The starting design is a 69-residue minibinder that sits on a fungal phosphotyrosine protein phosphatase I domain-containing protein, using its first helix, its third helix and its C-terminal loop.

Target sequence: MKVAFVCLGNICRSPMAEAVFQHIINEKGLGDSVHVESFGTANYHVGDKPDYRTIATCKRHGIPINHRGQQIKPKHFKEFDFILCMDESNLYNLKRIQPNDSKAKVMLFGEYSTDGKYDKIVDDPYYGGEDGFEACYNQCVHFTENFIKQEL

Starting binder sequence: DQARRAAMFEAALAAVMDRYPNDKEKGLEALAEVLRRFRAEGGLTANQERKGKALQERKEESGRWPPLV

In silico complex, binder last:
Amino acid sequence: MKVAFVCLGNICRSPMAEAVFQHIINEKGLGDSVHVESFGTANYHVGDKPDYRTIATCKRHGIPINHRGQQIKPKHFKEFDFILCMDESNLYNLKRIQPNDSKAKVMLFGEYSTDGKYDKIVDDPYYGGEDGFEACYNQCVHFTENFIKQEL
Amino acid sequence: DQARRAAMFEAALAAVMDRYPNDKEKGLEALAEVLRRFRAEGGLTANQERKGKALQERKEESGRWPPLV
């Protein structure tokens, strides 16, 4: 199974989602069953390390992160089984570039929210305080655990 | 509809930033127009309002835009 996480710039939200997902699937002994990457809809940060607050948040939770920004391309829609994005803008932009012969299920990561506890939208935390990055982390954990239960 | 509006807001911000990378006054005027238009046509989310405020403050302070992420 191949899973891609997508946000705008691929330095804040989607690298965190990738790192959290990779860590949890490894803890559950599923690391050989799932391949995970992350991408941006834009090319603004291709080659860049994640935002320092994303790195710091992952470090506080004991989660390894080693990533460079990359842009999603039409070919990835034929490569990945799931393309999970963070917000409505990501979703709209992905649907516009999705090729007719795509096999990927393109949807919000937050569709795996249960019990109404977490917002389905993973908001851009860049312009807020550290609380936004921690909120993003908590959403990523919750959605990942439910993804594993439902899809693996 | 909500997904389209969110994407149009992001595109409008990107267009202002691309058009006025170094012009503080015109950049601030264009940003204010985008914010006014979207507020009038259905409102902005709290996150979108925060983004707009941060872009305005950074442009006022330094004449430069913060990155889109």

On binder helix 1, A3, R4, A6 and A7 lie against the target's helical patch of E88, S89 and Y92. On helix 3, N47 meets target D123 and D124, K51 forms a salt bridge with target D124, and K51 and A54 touch target Y127. The binder's tail, P66 to V69, runs past target Y127, Y126, Y44 and H45 and ends at target G9, I11 and C12. All structures and effects on binding here are computed, not measured.

E10→Q/N47→Q: predicted binding deteriorates versus the starting design. Binder Q10 settles against target L8, while the longer amide at binder position 47 loses the hydrogen bond to the target's D124 backbone. That loss may contribute, despite a new salt bridge from binder R50 to target D123, but the two mutations cannot be separated. Neither is kept.

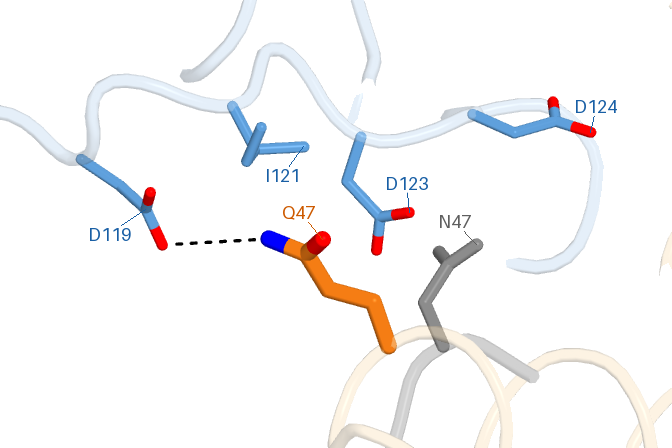
N47→Q near target D119, I121, D123 and D124, with the old side chain gray, the new one orange and target residues blue. Each close-up shows one of several predicted models, with close polar atoms joined by dashes; a bond that most other predictions lack is treated as absent in the text.

With P66→L, the binder's modelled hold on the target tightens greatly. Proline at this tail position touches only target Y127, whereas leucine reaches target Y126 too, probably because its longer hydrophobic side chain covers the aromatic rings better. Elsewhere, binder E10 gains a hydrogen bond to target S89, and binder A6 leaves target E88. This becomes the best design so far.

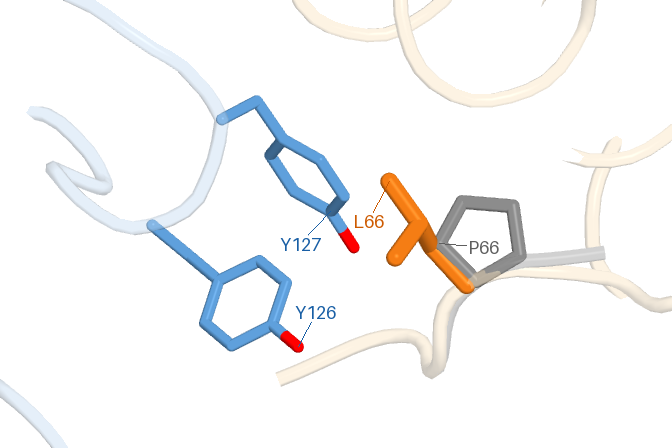
P66→L beside target Y126 and Y127.

Judged against the best design so far, R50→P confers greatly diminished predicted binding. Binder R50 rests on target Y127, and the proline candidate has no reliable placement on the target. Proline removes that long side chain and likely distorts helix 3, so arginine stays.

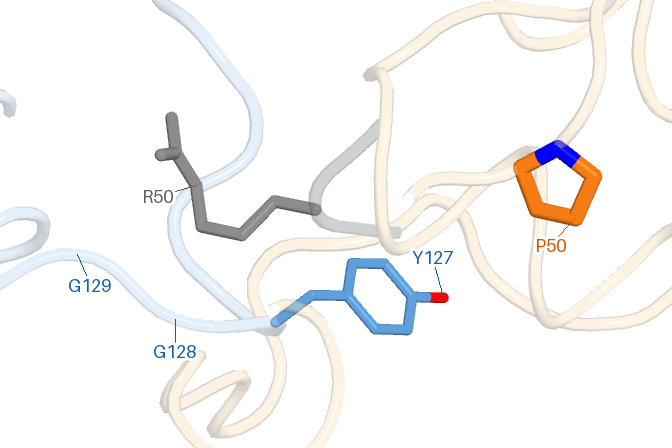
R50→P, laid onto the earlier design's pose, near target Y127, G128 and G129.

If the binder is given K51→H/V69→Y, it will likely bind much worse. Histidine is a poor substitute in the salt bridge to target D124, and tyrosine may be too large for valine's place among target I11, C12, H45 and Y126. No dependable complex emerges to check either idea, and both mutations are dropped.

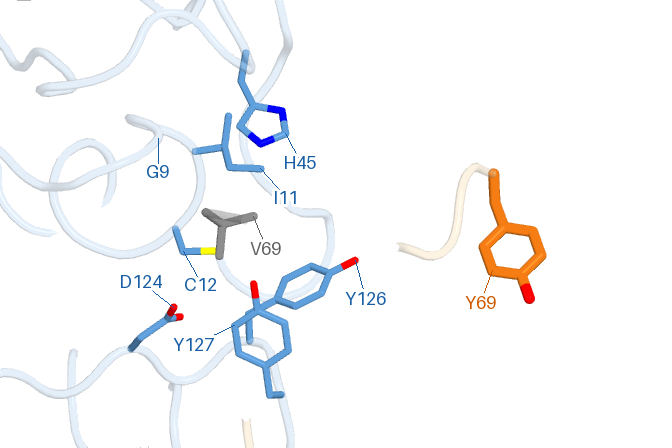
V69→Y, overlaid on the earlier design's pose, with target residues including I11, C12, H45 and Y126.

Computed for A7→V/R19→E: far weaker binding, with no clear docking position. Binder A7 lies against target Y92, where valine's branching could crowd the helices. Binder R19 has no lasting target contact, though reversing its charge could matter indirectly. The candidate is set aside.

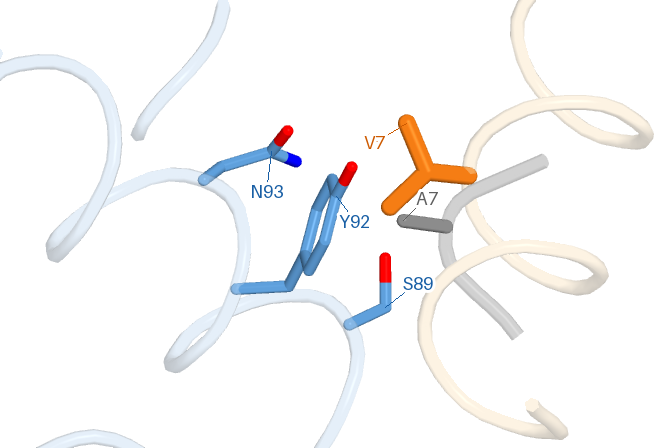
A7→V facing target S89, Y92 and N93.

A12→S/S62→T: predicted binding improves over the best design so far. These binder positions, in helices 1 and 3, make no persistent contact with the target before or after, so the contacts do not explain the gain. Both mutations are carried forward alongside L66.

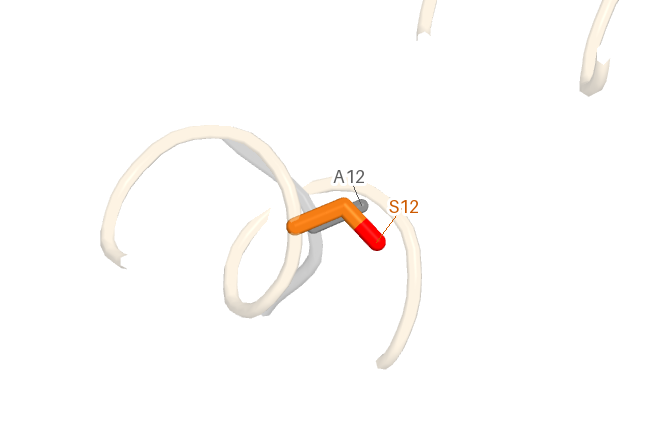
A12→S, with no target residue close enough to draw.

With R4→I/K51→D, the binder's expected grip loosens sharply, and its position becomes uncertain. Isoleucine replaces an arginine that leans on target Y92. Aspartate puts a negative charge where lysine pairs with target D124, plausibly turning attraction into repulsion. Neither is adopted.

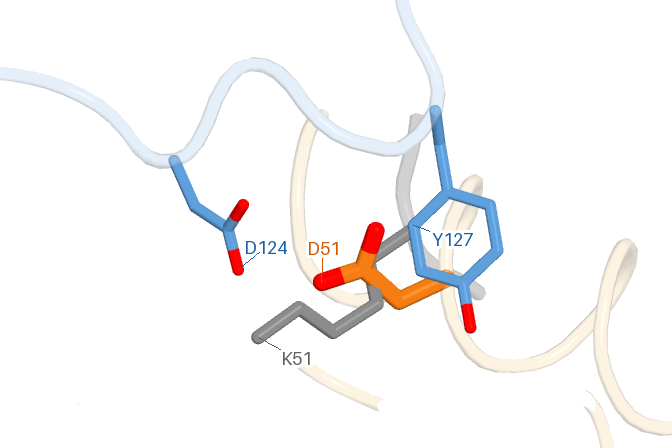
K51→D beside target D124 and Y127.

Compared with the best design so far, R4→I/K51→F gives much poorer computed binding and no trustworthy complex. Phenylalanine could in principle lie against target Y127, but it cannot form the salt bridge to target D124. Because R4→I recurs, it could also account for both losses. The pair is discarded.

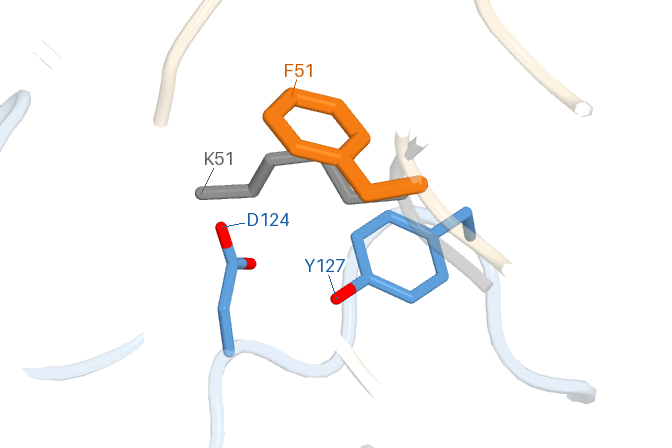
K51→F beside target D124 and Y127.

Given K51→Y/V69→P, the binder is expected to bind far worse, and it finds no definite seat. Tyrosine removes the charge facing target D124. Proline constrains the tail and lacks a backbone NH, which may disrupt the backbone hydrogen bond between binder V69 and target G9. Neither mutation survives.

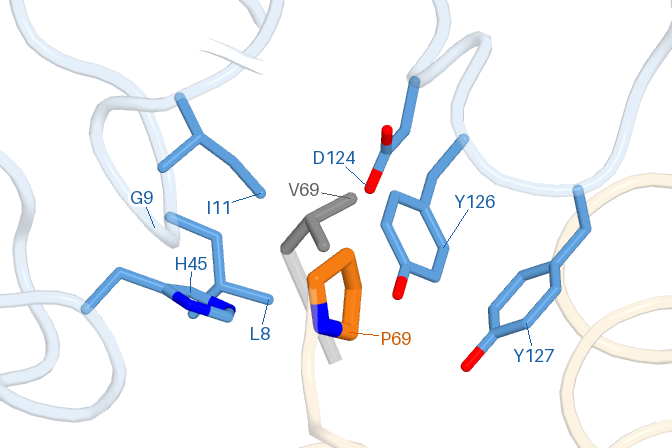
V69→P with target residues including L8, G9, I11 and H45.

For E10→F/V69→I, the calculation gives much weaker binding and an unresolved placement. Binder E10 sits near the like charge of target D87 but hydrogen-bonds to target S89, which phenylalanine's side chain cannot do. Isoleucine adds just one carbon at binder position 69, perhaps too much for a snug site. Either could be responsible, and both are left behind.

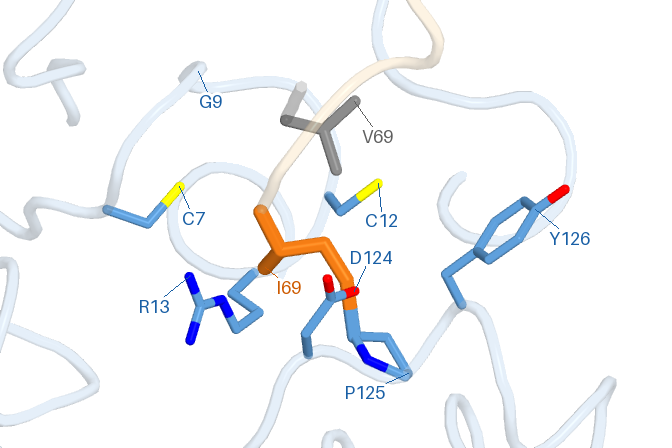
V69→I with target residues including C7, G9, C12, R13 and Y126.

S12→A/N47→Q: modelled binding falls steeply versus the best design so far. This time binder Q47 keeps both the contact with target D123 and the hydrogen bond to the target's D124 backbone, while binder position 12 stays off the interface. The contacts leave this loss unexplained. S12 and N47 remain in the binder.

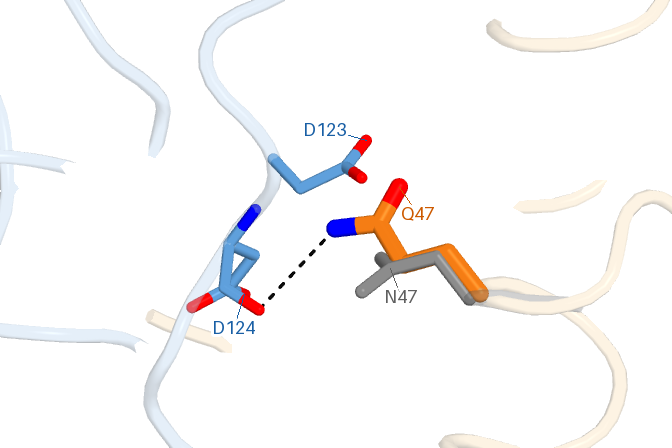
N47→Q beside target D123 and D124.

With A3→D/L66→P, the predicted hold loosens greatly. Binder D3 adds contact with target Y92 but brings an acid next to target E88. Restoring proline gives up position 66's contact with target Y126, undoing the earlier favorable mutation and probably explaining some of the drop. The candidate is not retained.

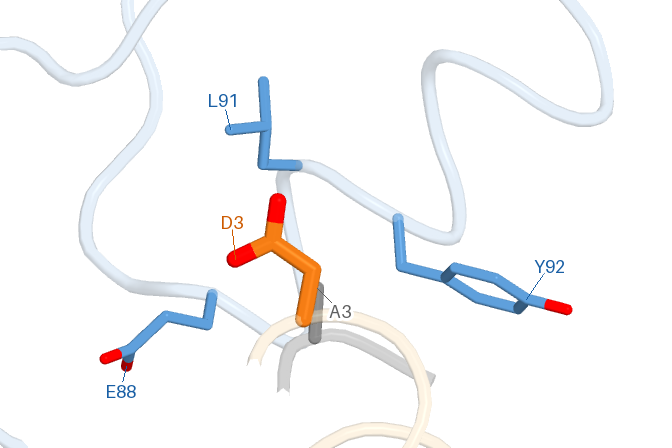
A3→D near target E88, L91 and Y92.

Judged against the best design so far, L66→H confers much weaker computed binding. Histidine still touches target Y126 and Y127, so reaching both is not enough. The inference is that these rings suit leucine's shape and nonpolar surface better than a flat, polar imidazole. Leucine stays.

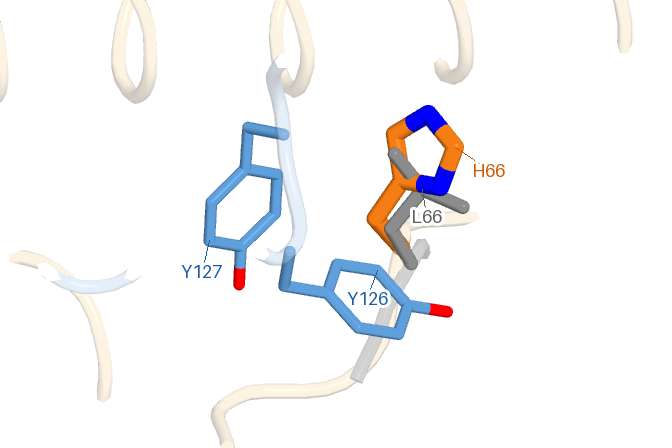
L66→H beside target Y126 and Y127.

If the binder receives E10→W/K51→W, it will likely bind far worse. No convincing arrangement is found. Bulky indoles replace the partners of target S89 and D124, so both crowding and lost polar interactions are plausible causes. Neither tryptophan is kept.

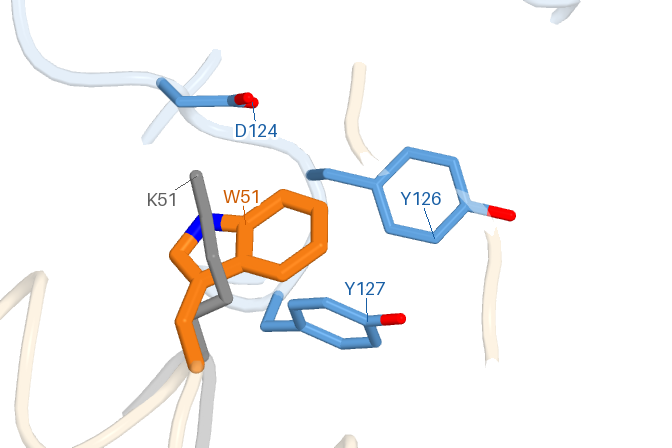
K51→W near target D124, Y126 and Y127.

Computed for A6→Q/A7→Q: much weaker binding, without a settled complex. Both binder alanines lie against target S89, and A7 also meets target Y92. Glutamines may simply be too long for this close approach between helices, and the alanines remain.

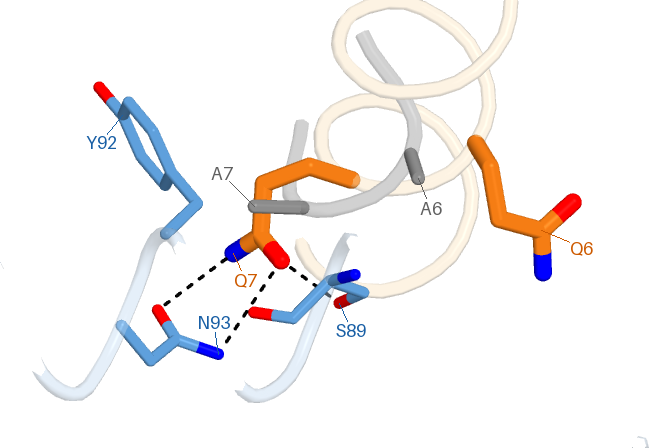
A6→Q/A7→Q facing target S89, Y92 and N93.

Q2→R/R58→H: predicted binding improves over the best design so far. Binder Q2 only grazes target E88, whereas arginine rests against it and brings a complementary charge, although no salt bridge is seen. Binder position 58 has no steady contact in either form. R2 is therefore the likelier contributor, but it is not tested alone. Both are kept.

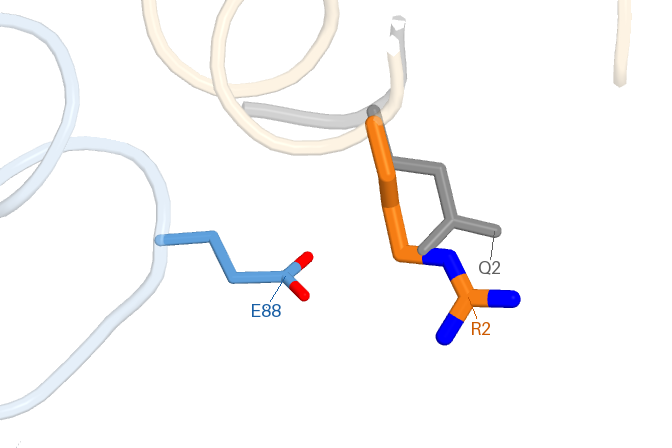
Q2→R beside target E88.

The best design overall carries Q2→R/A12→S/R58→H/S62→T/P66→L. It is predicted to bind far better than the start, with a confidently modelled interface.

Final binder sequence: DRARRAAMFEASLAAVMDRYPNDKEKGLEALAEVLRRFRAEGGLTANQERKGKALQEHKEETGRWLPLV

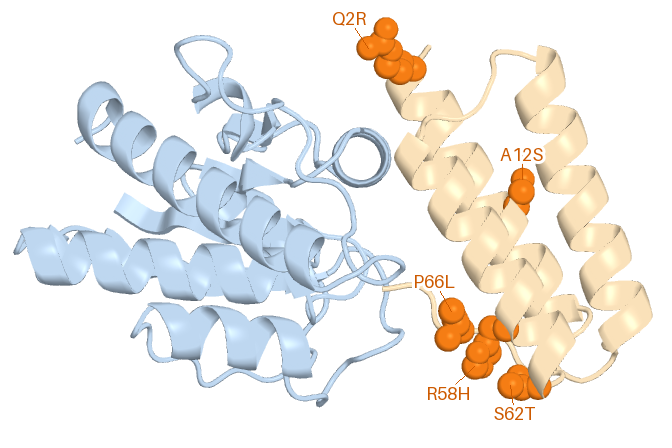
The whole final complex, with the target pale blue, the binder pale orange and side chains that differ from the start as orange spheres.

The predictions favor a binder that covers target Y126 and Y127 with a nonpolar side chain at position 66. Leucine beats both proline and histidine there, and it is the only gain traced to a single mutation. The rest of the tail supplies backbone hydrogen bonds to target Y127, H45 and G9, ending in a compact V69. On binder helix 3, the favored residues are N47 against target D123, R50 against target Y127 and a positive K51 for target D124. On binder helix 1, they are small alanines at 6 and 7, R4 against target Y92, E10 bonding to target S89, and probably arginine at 2 beside target E88.

The predictions argue against proline at binder position 50. More tentatively, since these mutations come only in pairs, they also argue against removing the charge at 51, replacing R4 or V69, lengthening N47, placing aromatics at 10, or adding bulk at 6 and 7.